# Fitting a nanobody to an acyl-CoA thioesterase

The surface this nanobody covered was a helix and a neighbouring strand on an acyl-CoA thioesterase from a Gemmatimonadota bacterium. The helix offered a hydrophobic patch followed by charged side chains, while the strand offered backbone groups for hydrogen bonding. All structures and binding outcomes here were computed predictions, not laboratory measurements.

Target: MGVAYHTHYLVWCEVARTDHMRRRGVTYRELEGQGLRLAVVEASVRYRQPARYDDLLSVRCWVREVASRRVVFGYAIDRPADGTLLATAQTALIALDGGHHMSSIPDVVRSRLGAVPDPVRL

Starting nanobody: QVQLVESVGGLVQPGDSLRLSCAASGPISSDFAAAWFRQVPGKEREFVSHIGYDGSTNYADSVEGRFTISRDSAKRTVYLQMNTLAPEDTAAYYCAAATWGSISSPEDWVRISWGQGTLVTVSS

Predicted starting complex, target first:
């Protein structure tokens, strides 16, 4: 079933996203302290080339869009040994409060996440 | 380059416990994100468990409640405690870790390194 492939790349996308955010001073722990969490509401993966599970991978992560209540991340999964683009991905996240209602992303958090043009076609 | 060295697996009986370790060396942060995957010969490698930078954990449905992932940041080692093992858990277990490319690398990407795998056999 296709869930294993989505779980595989999306696990690494989550790691890359969390690292991207953390380097910019945005952590889930800090958001939790404010009564907020970011939740993935959409995810997509486009497979470009076949890969072996034991390939060394590089996962790039950037912000595509930052809005008042949502943020969209883009990802590129490369095999650095030969420079092959293996897959691209995108996730959209929304802020939820403790009641699971959509909430605004704090301005300070939004200012730390800078949107950039896509470095690759998704 | 980051190197990952898994502990020796083993042959165990159904119901037994086994703890795997995966020690990271090289340019890696003490709070690195890591995961365990497993592969039965002739099948695709499947996700087992993940631990994030903040210590958050996630488990495949087939192992939740029986397996526990943890990290010792001082030793740069991640563990997989496997309890209530069943023949269906027989597989090669691989650890993986996310690392940065260089000291001054762009904050936009991580690199995924894999261990060579360790065999766990649960007799039937």
């Amino acid at each position: 079933m296709g869930v294993a492939y989505h779980t595989h790349y999306l696990v690494w996308c989550e790691v890359a996203r969390t690292d991207h955010m953390r380097r910019r001073g945005v952590t889930y722990r800090e958001l939790e302290g404010q009564g907020l969490r970011l939740a993935v509401v959409e995810a997509s993966v486009r497979y470009r080339q076949p890969a072996r599970y034991d390939d060394l991978l590089s996962v790039r992560c950037w912000v595509r869009e930052v809005a008042s209540r949502r943020v969209v991340f883009g990802y590129a999964i490369d095999r650095p040994a030969d420079g092959t683009l293996l897959a691209t991905a995108q996730t959209a996240l929304i802020a939820l409060d403790g009641g699971h209602h959509m909430s605004s992303i704090p301005d300070v958090v939004r200012s730390r996440l800078g949107a950039v043009p896509d470095p690759v076609r998704l | 380059q980051v190197q990952l060295v898994e502990s020796v697996g083993g042959l165990v009986q159904p119901g037994d416990s086994l703890r795997l370790s995966c020690a990271a060396s090289g340019p890696i942060s003490s709070d690195f994100a890591a995961a365990w995957f497993r592969q039965v010969p002739g099948k695709e490698r499947e996700f087992v468990s993940h631990i994030g930078y903040d210590g958050s954990t996630n488990y495949a449905d087939s192992v939740e409640g029986r397996f526990t992932i943890s990290r010792d940041s001082a030793k740069r080692t991640v563990y997989l405690q496997m309890n209530t093992l069943a023949p269906e858990d027989t597989a090669a277990y691989y650890c993986a870790a996310a690392t940065w490319g260089s000291i001054s690398s762009p904050e936009d990407w991580v690199r995924i390194s894999w261990g060579q795998g360790t065999l766990v056999t649960v007799s039937s």

Residues are numbered sequentially along each chain, not by an antibody scheme. Each round edited the template, meaning the best design so far.

## Round 1: His50Arg and Ala96Ile

With His50Arg and Ala96Ile built in, the nanobody was predicted to be a looser partner. His50 in the CDR2 loop had rested against target Val11 and Val15, and Ala96 in CDR3 against target Trp12. The variant could not be placed reliably, so crowding of this patch was only a possible explanation. Neither edit was kept.

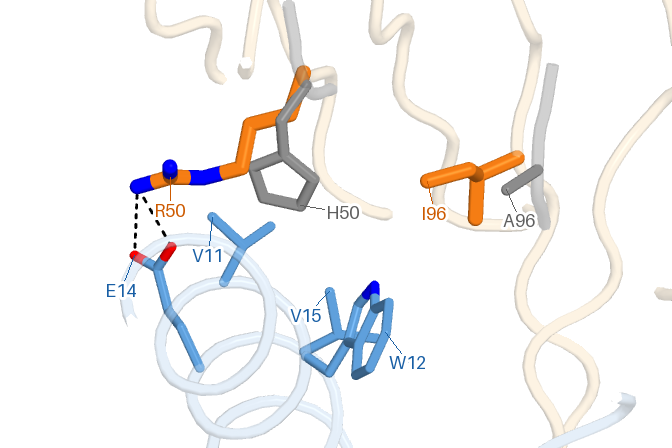
His50Arg and Ala96Ile near target Val11, Trp12, Glu14 and Val15, with old side chains gray, new ones orange and target residues blue. Only one of the repeated predictions is pictured each time, with dashes for its possible hydrogen bonds; the discussion ignores those that don't recur across predictions.

## Round 2: Trp100Phe and Ser102Ala

Trp100Phe and Ser102Ala, both in CDR3, seemed to help predicted binding and entered the template. The smaller ring at 100 kept its contacts with target Asp19 and Arg23 and added Arg22. Ala102 grazed target Arg23, where serine had made no lasting contact. Elsewhere, binder Arg45 gained a backbone hydrogen bond to target Tyr53, and binder Glu107 settled against target Arg60. Neither edit could be credited alone.

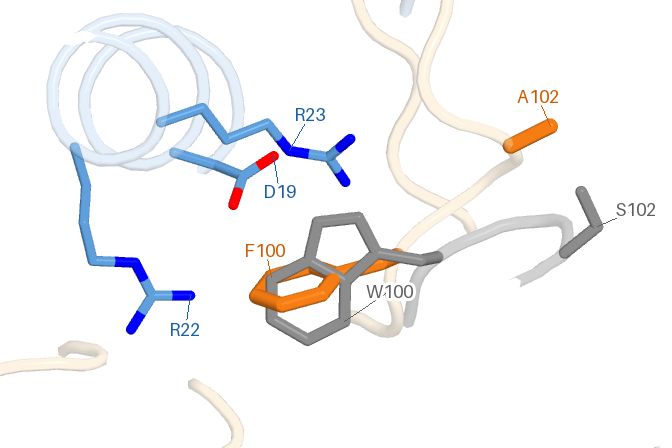
Trp100Phe and Ser102Ala beside target Asp19, Arg22 and Arg23.

## Round 3: Val110Leu and Ile112Val

For the Val110Leu and Ile112Val variant, computed binding was worse, and the template stood. Both CDR3 positions kept their backbone pairing with the target strand. Leu110 traded target Asp19 for Val15 and Val59, while the shorter Val112 held target Trp12 but stopped packing against Leu57. That loss may have mattered, though contacts with target Arg22, Arg23 and Arg60 also slipped.

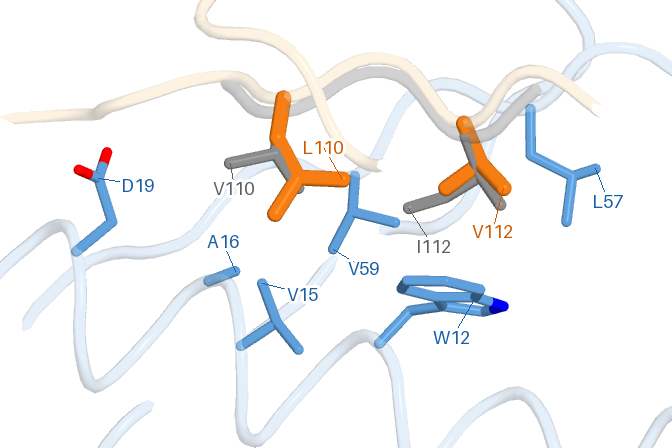
Val110Leu and Ile112Val among target Trp12, Val15, Ala16, Asp19, Leu57 and Val59.

## Round 4: Ala102Trp

Within CDR3, Ala102Trp decreased predicted affinity and was dropped. Like alanine, tryptophan only brushed target Arg23. The large ring found nothing new to hold, but the contacts did not explain the decline.

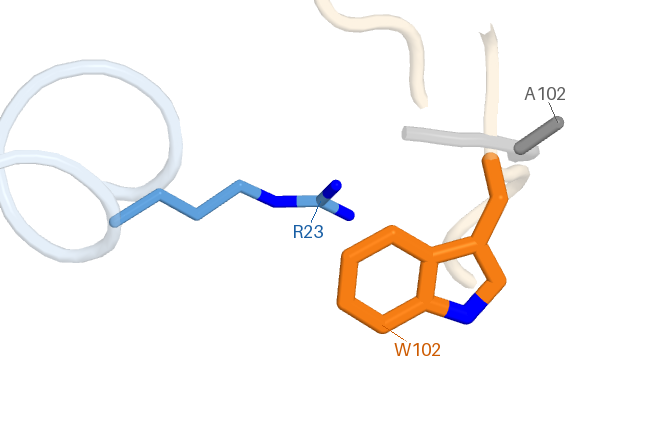
Ala102Trp next to target Arg23.

## Round 5: Ser105Tyr and Val110Gln

Carrying Ser105Tyr and Val110Gln in CDR3, the nanobody was expected to hold the target more loosely, so both were discarded. Position 105 stayed at the fringe of target Arg24. Gln110 added hydrogen bonds to target Asp19 and Ser58, but the losses included binder Asp31's salt bridge to target Arg22. The new bonds may not have repaid the cost of pulling an amide out of water.

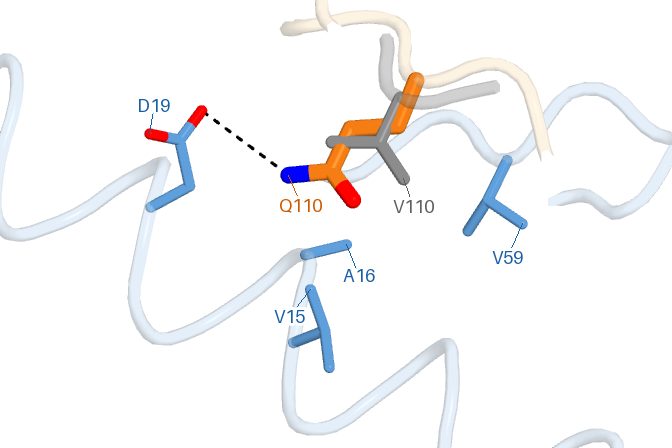
Val110Gln with target Val15, Ala16, Asp19 and Val59.

## Round 6: Ala35Leu

Ala35Leu in CDR1 appeared to hurt modelled binding badly and was left behind. Leucine still touched target Trp12, but binder Ala96 lost that ring, and binder Asp31 and Phe100 lost their interactions with target Arg22. The extra bulk probably wedged apart a snug fit.

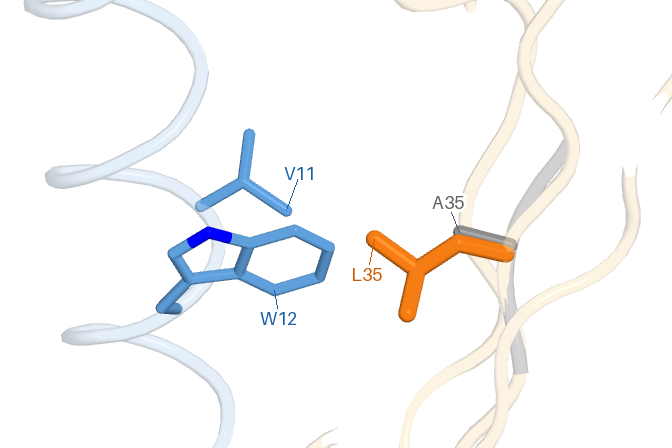
Ala35Leu beside target Val11 and Trp12.

## Round 7: Asp54Gly and Asn58Met

The variant with Asp54Gly and Asn58Met was predicted to bind worse, leaving the template unchanged. Both sat in CDR2 at the interface rim. Position 54 went from skimming target Tyr28 to skimming Arg29, and position 58 stayed just within reach of target Glu14. Such faint contacts offered no clear cause.

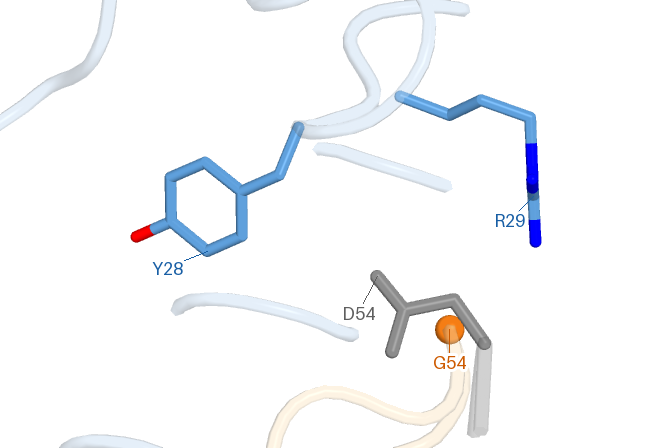
Asp54Gly near target Tyr28 and Arg29.

## Round 8: Asp31Leu and Pro106Ile

Together, Asp31Leu in CDR1 and Pro106Ile in CDR3 lowered computed affinity and were not retained. Proline had grazed target His20 and Arg24, whereas isoleucine leaned on target Val116. Uncharged Leu31, however, could not keep the salt bridge to target Arg22, which binder Phe100 also released. Those losses plausibly outweighed the new packing.

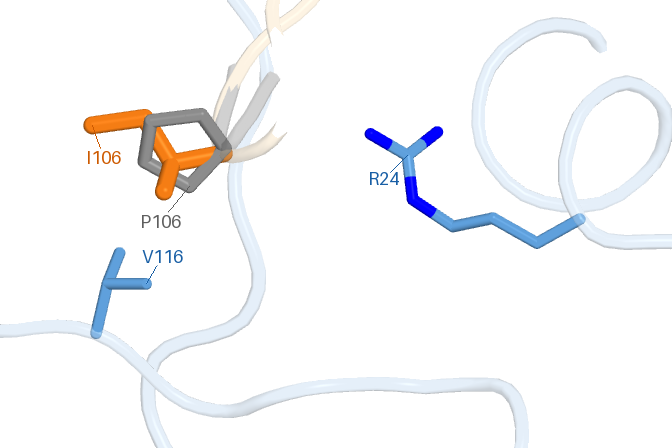
Pro106Ile with target Arg24 and Val116.

## Round 9: Glu107Ile and Val110Leu

With Glu107Ile and Val110Leu in CDR3, the nanobody became a tighter predicted partner and the new template. Ile107 gave up a salt bridge to target Arg60 but lay against Arg60, Trp62 and Pro119, a largely nonpolar shelf. Leu110 again reached target Val15 and Val59, and added a backbone hydrogen bond to Ser58. Since Val110Leu had also appeared in round 3, its companion edits probably decided the difference.

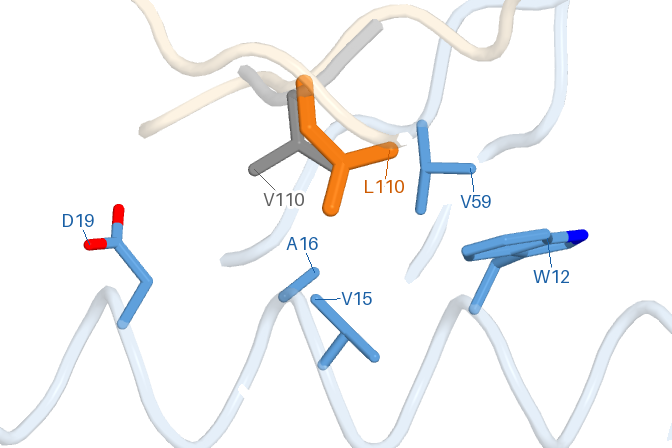
Val110Leu among target Trp12, Val15, Ala16, Asp19 and Val59.

## Round 10: Ser105Tyr and Asp108Asn

Ser105Tyr and Asp108Asn seemed to weaken predicted binding and were set aside. Both CDR3 residues had held target Arg24, Ser105 through a backbone hydrogen bond and Asp108 through a salt bridge. Both links disappeared. Neutral Asn108 kept target His20 and added hydrogen bonds to Asp19 and the Ala16 backbone, apparently too little compensation.

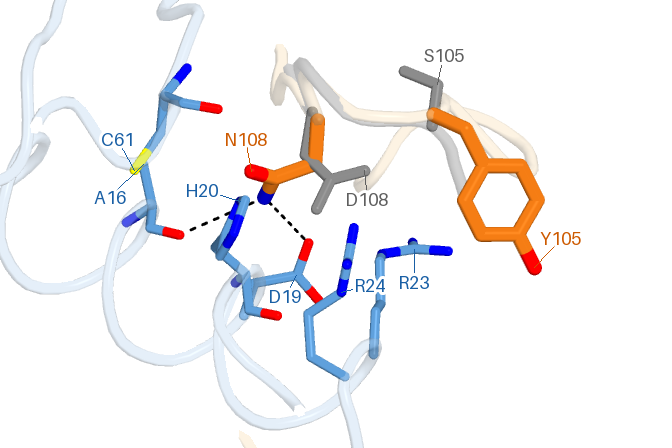
Asp108Asn and Ser105Tyr near target Ala16, Asp19, His20, Arg23, Arg24 and Cys61.

## Round 11: Gly101Ile and Leu110Asp

For the Gly101Ile and Leu110Asp variant, modelled binding was far worse, and the template stayed. In CDR3, Gly101 had made a backbone hydrogen bond to target Arg23, and Leu110 had nestled among target Val15, Ala16 and Val59. No trustworthy complex emerged. Burying a charge or losing glycine's flexibility could each have been responsible.

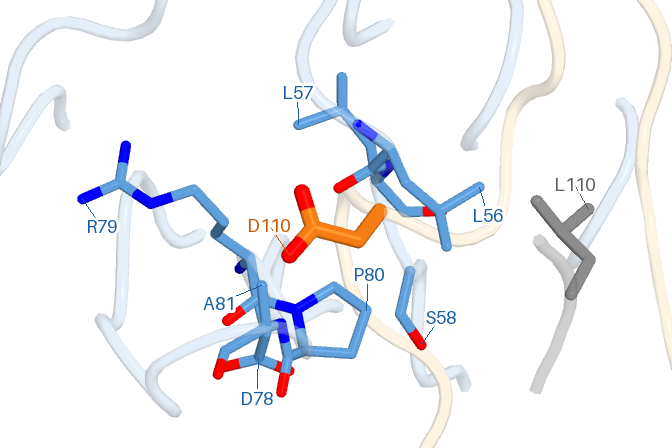
Leu110Asp, overlaid on the earlier design's pose, with target Leu56, Leu57, Ser58 and Asp78 through Ala81.

## Round 12: Ser105Asp and Asp108Tyr

Within CDR3, Ser105Asp and Asp108Tyr reduced expected affinity, so neither went forward. The salt bridge to target Arg24 moved from position 108 to 105, and Tyr108 lay against target His20, Arg23 and Arg24. Hydrogen bonds from position 108 to target His20 and from binder Gly101 to target Arg23 were lost, suggesting that the acid's placement mattered.

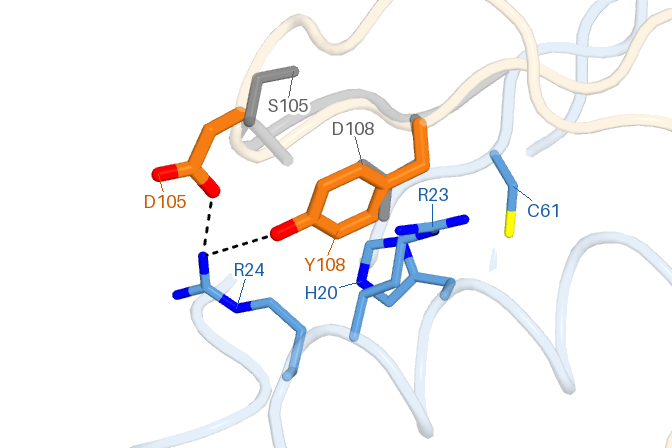
Asp108Tyr and Ser105Asp beside target His20, Arg23, Arg24 and Cys61.

## Round 13: Tyr53His and Ile103Trp

Given Tyr53His and Ile103Trp, the nanobody was predicted to bind about as tightly as before, and the template was retained. In CDR2, His53 gained a hydrogen bond to target Arg22 but lost tyrosine's contacts with Thr18 and Asp19. In CDR3, Trp103 pressed on target Arg23, which isoleucine had scarcely reached. Gains and losses may have cancelled.

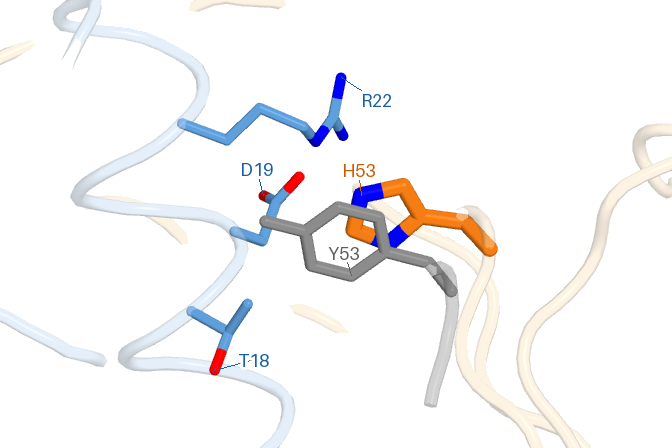
Tyr53His with target Thr18, Asp19 and Arg22.

## Round 14: Ala97Pro and Ile107Thr

Ala97Pro and Ile107Thr in CDR3 appeared to damage computed binding severely and were rejected. Ala97 had lightly touched target Trp12, while Ile107 had covered target Arg60, Trp62 and Pro119. With no dependable placement of the variant, the cause stayed uncertain: proline may have distorted the loop's base, or threonine may have been too small and polar.

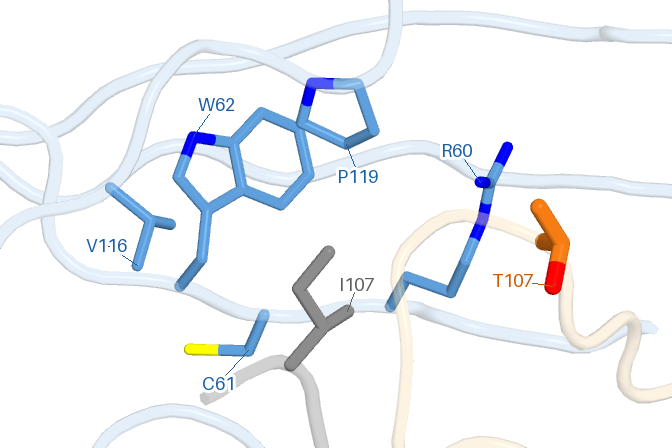
Ile107Thr, overlaid on the earlier design's pose, near target Arg60, Trp62 and Pro119.

## Round 15: Gly52Asn

For the Gly52Asn variant, predicted binding was better, and the edit was kept. Glycine had made no persistent contact from this CDR2 position, whereas asparagine formed a hydrogen bond with target Thr18. As the edit came alone, that bond was the likely source of the gain.

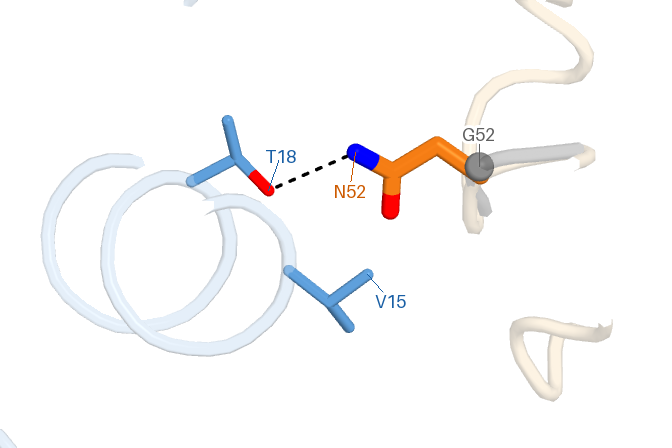
Gly52Asn beside target Val15 and Thr18.

## What the target favored

The best design came from round 15 and carried Gly52Asn, Trp100Phe, Ser102Ala, Glu107Ile and Val110Leu. It was predicted to bind far better than the starting nanobody, with a confidently modelled interface.

Final nanobody: QVQLVESVGGLVQPGDSLRLSCAASGPISSDFAAAWFRQVPGKEREFVSHINYDGSTNYADSVEGRFTISRDSAKRTVYLQMNTLAPEDTAAYYCAAATFGAISSPIDWLRISWGQGTLVTVSS

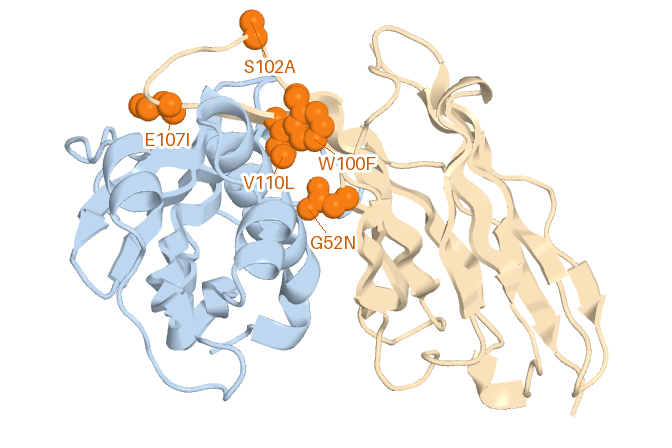
The final complex, with the target pale blue, the binder pale orange and side chains that differ from the start as orange spheres.

The predictions favored a CDR3 that paired its backbone at 108, 110 and 112 with target Cys61, Val59 and Leu57. Along it, hydrophobic Ile107, Leu110 and Ile112 covered nonpolar surface. Acids at binder positions 31 and 108 met the target's arginines at 22 to 24, while binder Phe100 laid a ring on the helix and binder Asn52 gave target Thr18 a polar partner.

Around target Trp12, the predictions favored staying small, most clearly with alanine at binder position 35. They also disfavored tryptophan at 102. On the less certain evidence of paired edits, they argued against removing either acid, putting polar or charged side chains at 110, shortening Ile112, or placing proline at the base of CDR3.